Target, Peptidase M15C domain-containing protein: MRAPFAPPNDARANLRSLQDMDFLKTRKYEEQQWRATRKGGHLLIVEFEKAFIKRLKEEGIPAFCHAMVRTKEDQRAAFKGGFSNFDGSQPFVHEHCAIDVIHSIYGWNMSRSQWLIFGHLGKEVAKMREIDIVWGGDWRSKRWPEGDPAHWELANWRERALEVLR

Starting nanobody, numbered sequentially along the chain: QVQLVESGGGLVQPGGSLRLSCAASGRGSGFNFFSALAWFRQAPGQGLEAVATIRVSDGATYYADSVKGRFTISRDNSKNTLYLQMNSLRAEDTAVYYCAAKSGLFGPFEYWGQGTLVTVSS

All structures here are computational predictions, and all outcomes are calculated from their interfaces rather than measured.

## Design 1

Together, V56T in CDR2 and L105P in CDR3 are predicted to impair binding relative to the starting nanobody, which remains the reference. There, Val56 rests against target Trp108 and Asn109, and Leu105 against target Asp148. The variant cannot be placed reliably, so its contacts are unknown; proline may restrict the loop's shape.

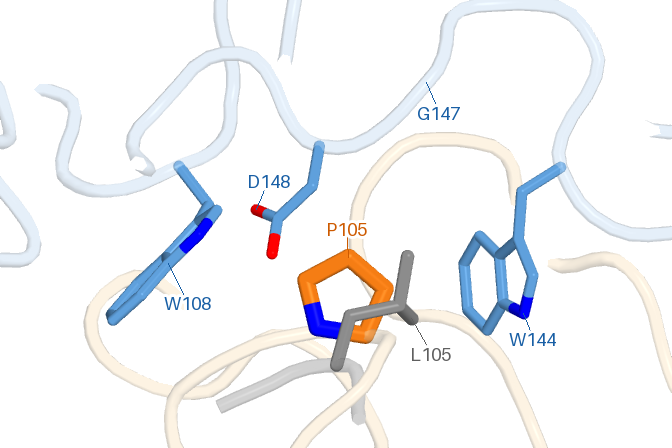
L105P near target Trp108, Trp144 and Asp148, with the old side chain gray, the new one orange and target residues blue. Here and below, any dashes link polar atoms that lie close in one sampled model; some don't hold up in repeat predictions, and the text doesn't count them.

## Design 2

With S57N in CDR2 and G107F in CDR3, the nanobody is predicted to bind much more tightly. Ser57 only skims the target, whereas Asn57 settles against its Pro149. Phe107 packs against target Ala67 and Arg70, where glycine merely grazed the arginine, and binder Asp58 gains contact with target Glu146. The ring plausibly fills empty space, though neither edit is tested alone. This becomes the reference.

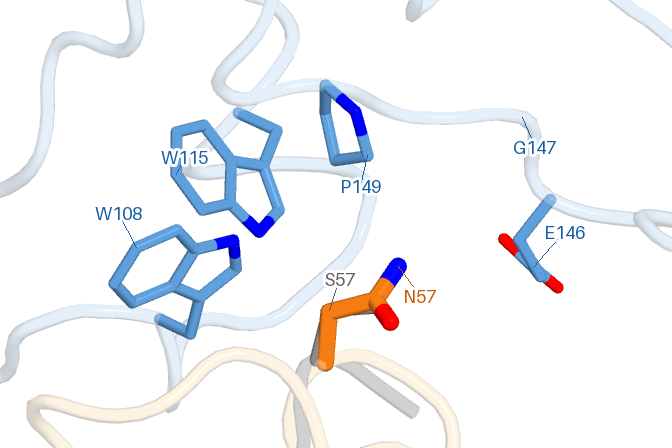
S57N beside target Trp108, Trp115, Glu146 and Pro149.

## Design 3

F33T in CDR1, with L105S, F106S and P108F in CDR3, scores far below the reference. No dependable pose emerges. In the reference, Phe33 lies against target Phe64, Ile102, Ser104, Ile105 and Gly107, while Phe106 meets target Phe86, His94, Trp139 and His151. Small polar side chains probably cover these largely nonpolar or aromatic patches poorly.

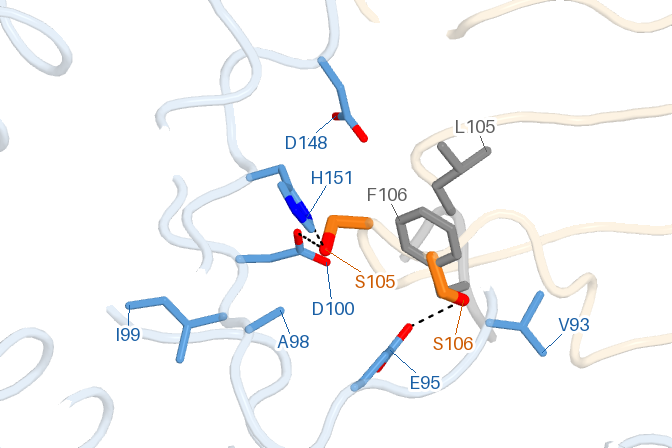
F106S and L105S with target Val93, Asp100, Asp148 and His151.

## Design 4

Combining F34L and S35T in CDR1 with F106Y is expected to hurt considerably. In the reference, Ser35 sits against target Trp108, which Phe34 only brushes. The added methyl at 35 or hydroxyl at 106 might fit badly, but the variant's placement is too uncertain to tell.

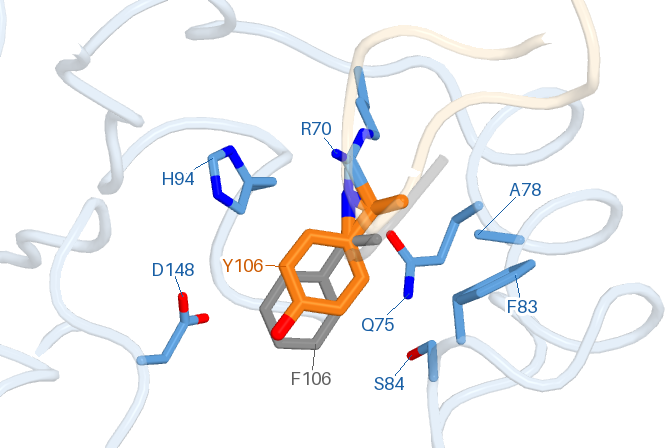
F106Y with target Arg70, Phe83, His94 and Asp148.

## Design 5

R55S in CDR2 plus F106L makes a poorer predicted binder. The nanobody shifts. Ser55 keeps arginine's contact with target Trp144 but loses its hydrogen bond to the target's Gly147 backbone. Leu106 gives up phenylalanine's packing among the target's aromatic rings and only grazes its Gln90, Asp148 and His151. Either loss could explain the decline.

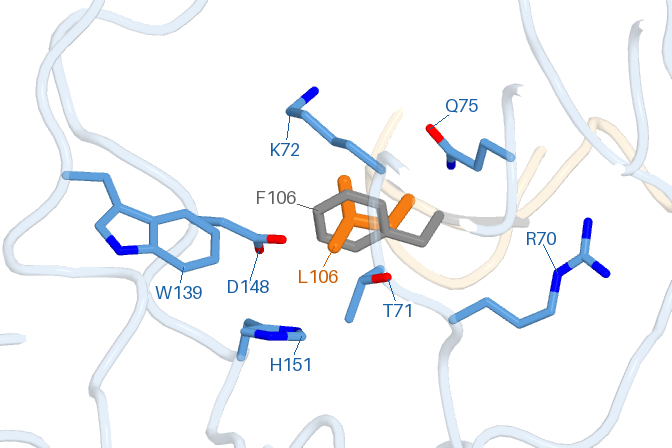
F106L with target Trp139, Asp148 and His151.

## Design 6

The variant carrying N32G and S35G in CDR1 and S103T and F106V in CDR3 is predicted to bind far more weakly. It has no trustworthy pose. In the reference, Asn32 hydrogen-bonds to the backbone of target Ile105, Tyr106 and Trp108. The glycines may loosen CDR1, and valine is probably too short to replace Phe106.

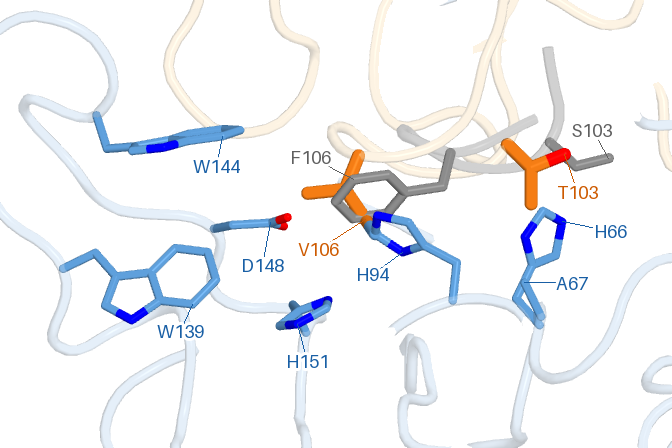
F106V and S103T with target His66, His94, Trp139 and His151.

## Design 7

L105P, F106R and F107G, all in CDR3, are predicted to impair binding severely. They replace consecutive hydrophobic side chains that meet the target around Trp144, Trp139 and Ala67, respectively. Losing that packing is a likely cause, although the new complex is too uncertain to interpret.

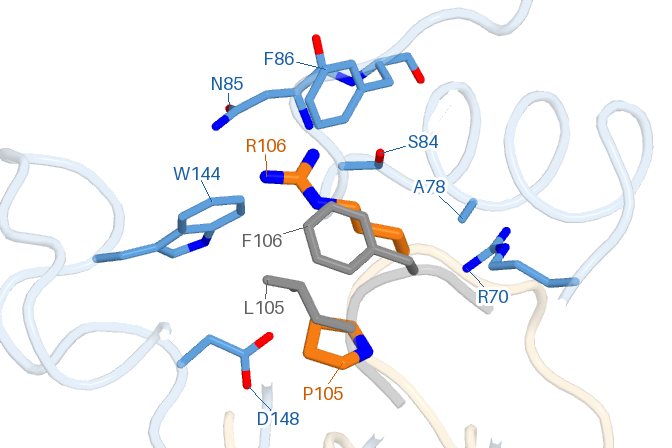
F106R and L105P, laid onto the earlier design's pose, near target Phe86, Trp144 and Asp148.

## Design 8

N32D with the CDR3 edits G104Q, F107S and P108L gives a much poorer predicted binder, without a reliable placement. Serine removes the ring that covers target Ala67 and Arg70. Gly104 lies near target Asp100 and Trp108, where glutamine might lack room, but the edits' effects cannot be separated.

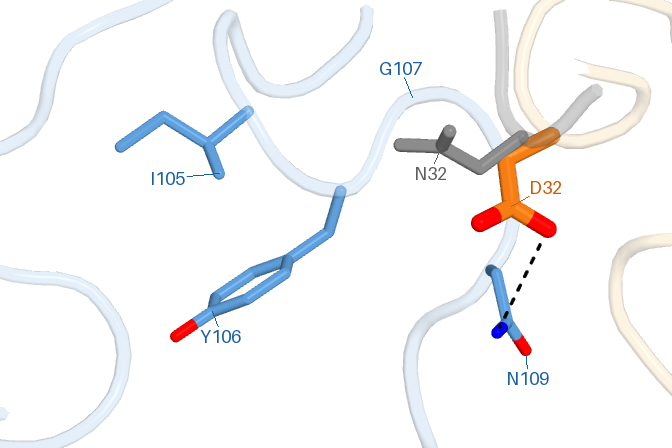
N32D beside target Ile105, Tyr106, Gly107 and Asn109.

## Design 9

V56T and D58Y in CDR2, together with F106W, are predicted to improve binding. Thr56 keeps valine's contacts. Asp58 meets only target Glu146, while Tyr58 also reaches target Ser111, Arg112 and Trp115. Trp106 retains target His94, Trp139 and His151, trades Phe86 for Val93, Arg143 and Trp144, and hydrogen-bonds to Asp148 and His151.

The larger rings plausibly cover more surface, and tryptophan offers a hydrogen-bond donor that phenylalanine lacks. As the pose shifts, binder Asn32 loses its bonds to target Ile105 and Tyr106, while binder Phe107 gains target His94. All three edits enter the reference.

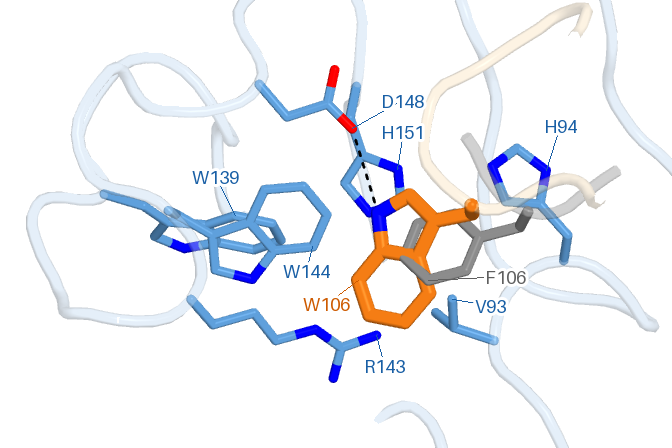
F106W among target His94, Trp139, Trp144, Asp148 and His151.

## Design 10

Y58P and Y62R in CDR2, with F107S and P108S, score far below the reference. In a shifted pose, Pro58 retains only target Glu146. Neither serine holds a lasting contact, whereas Phe107 and Pro108 covered target Ala67, Arg70, Phe83, Ser84 and His94. Arg62 gains a hydrogen bond to the backbone of target Arg143, apparently too little to compensate.

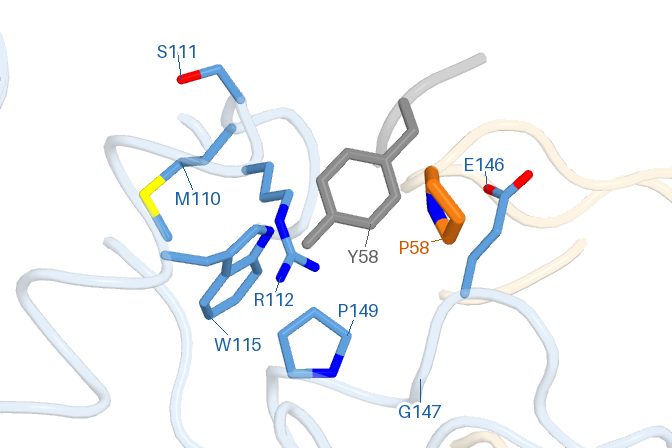
Y58P with target Ser111, Arg112, Trp115 and Glu146.

## Design 11

N57K plus the CDR3 edits F109E and E110W is expected to hurt greatly. No credible pose is found. Tryptophan cannot preserve the salt bridge from binder Glu110 to target Arg70, and lysine may fit poorly where Asn57 meets target Pro149.

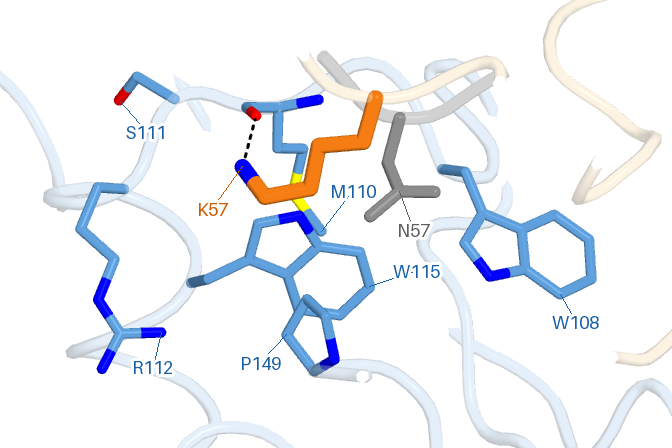
N57K near target Trp108, Arg112, Trp115 and Pro149.

## Design 12

With R55G, T56S and A60D in CDR2, the nanobody is predicted to bind much more weakly. Gly55 loses arginine's salt bridge to target Glu146 and hydrogen bond to target Gly147. Ser56 keeps target Trp108 but drops Asn109. Asp60, like the alanine before it, grazes target Glu146. Removing a positive charge and adding a negative one beside that glutamate is probably unfavorable.

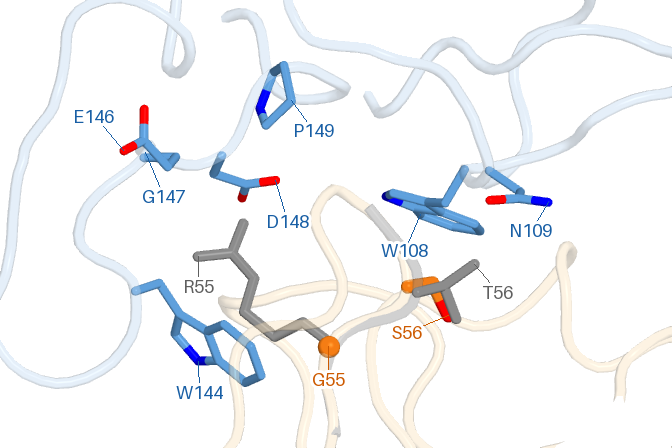
T56S and R55G with target Trp108, Asn109, Glu146 and Gly147.

## Design 13

Pairing N32D with F107R is predicted to impair binding. Asp32 preserves asparagine's contacts with target Trp108 and Asn109. Arg107 loses phenylalanine's packing against target Ala67 and His94 and brings a positive charge beside target Arg70. Neighboring binder residues Trp106 and Pro108 also lose contacts, making position 107 the likelier cause.

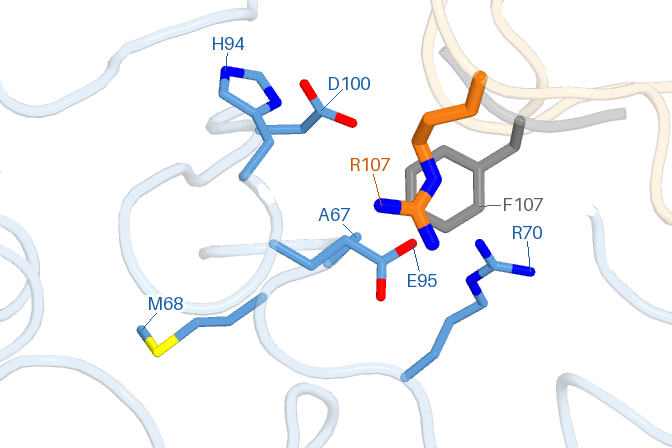
F107R beside target Ala67, Arg70 and His94.

## Design 14

Y58E, A60Y, L105K and P108D together yield a far poorer predicted binder. The nanobody moves, and Tyr60 gains packing against target Pro145 and Glu146. However, Glu58 only brushes target Arg112, Lys105 loses target Trp144 and Asp148, and Asp108 leaves target Arg70, Phe83 and Ser84. The lost packing seems to outweigh the gain.

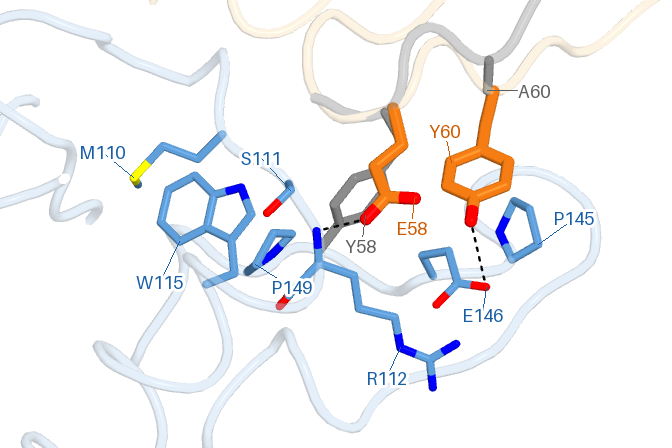
Y58E and A60Y with target Arg112, Trp115, Pro145 and Glu146.

## Design 15

S29G and G30D in CDR1, with A60S and L105D, are expected to help. Positions 29 and 30 make no persistent contact before or after. Ser60 hydrogen-bonds to target Glu146, which alanine hardly reached, and binder Asn57 gains a hydrogen bond to target Trp115. Asp105 keeps leucine's contact with target Trp144 but sits near the like-charged target Asp148. The new bonds may outweigh that repulsion, though no edit is isolated. All four pass into the reference.

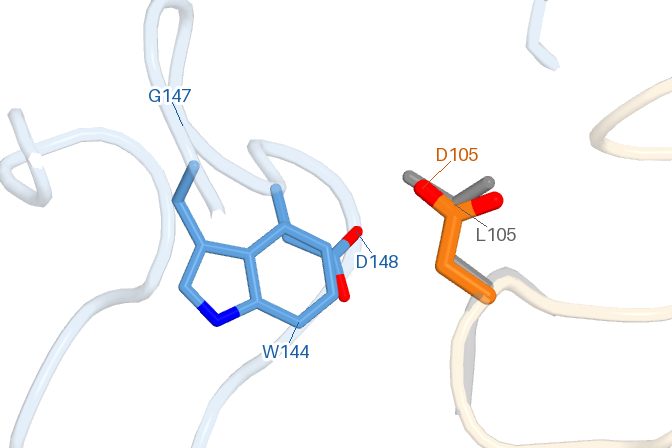
L105D beside target Trp144, Gly147 and Asp148.

## Design 16

The combination of S35I, Y58N, F107Y and F109M scores far below the reference and cannot be positioned with confidence. Asparagine removes the ring lying against target Arg112 and Trp115. Isoleucine may crowd target Trp108, and tyrosine's hydroxyl may not suit the site by target Ala67, but the cause remains unresolved.

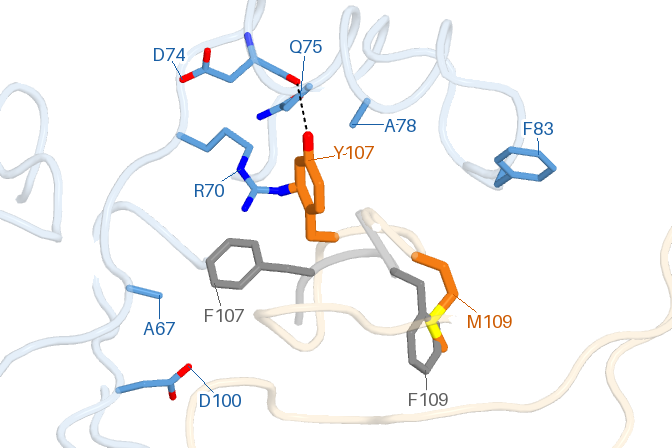
F107Y and F109M with target Ala67, Arg70, Ala78 and Phe83.

## The resulting nanobody

Design 15 is the best overall, carrying S29G, G30D, V56T, S57N, D58Y, A60S, L105D, F106W and G107F. It is a far better predicted binder than the start, with a confidently modelled interface.

Final sequence: QVQLVESGGGLVQPGGSLRLSCAASGRGGDFNFFSALAWFRQAPGQGLEAVATIRTNYGSTYYADSVKGRFTISRDNSKNTLYLQMNSLRAEDTAVYYCAAKSGDWFPFEYWGQGTLVTVSS

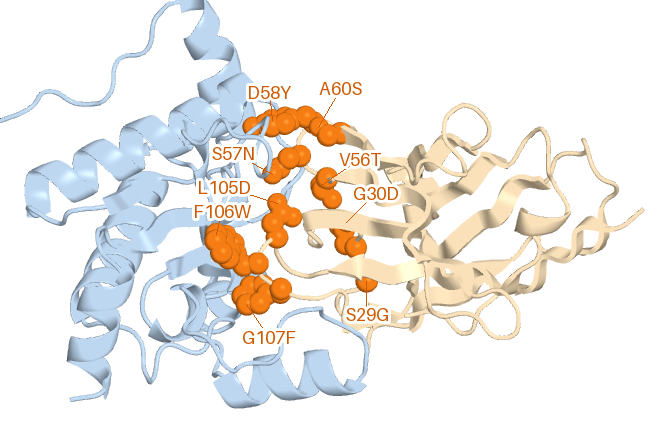
The whole final complex, with the target pale blue, the binder pale orange and side chains that differ from the start as orange spheres.

## What this target wants

The predictions favor aromatic side chains across all three binder loops: Phe33 on the patch around target Phe64 and Ile102, Tyr58 against target Arg112 and Trp115, Trp106 among target His94, Trp139, Trp144 and His151, and Phe107 over target Ala67 and Arg70. Compact Ser35 and Thr56 lie against target Trp108, while Pro108 meets target Ala78 and Ser84.

Around this packing, they favor matched polar groups: binder Arg55 to the backbone of target Gly147, Asn57 to target Trp115, Ser60 to target Glu146, and Glu110 to target Arg70. Binder Asn32 pairs with target Trp108 backbone to backbone.

The predictions disfavor shrinking those aromatic residues, removing Arg55, or placing positive charge beside target Arg70. A ring alone is no guarantee, since designs with tyrosine at 106 or 107 also score poorly. Because every design combines edits, these preferences for individual positions remain inferences.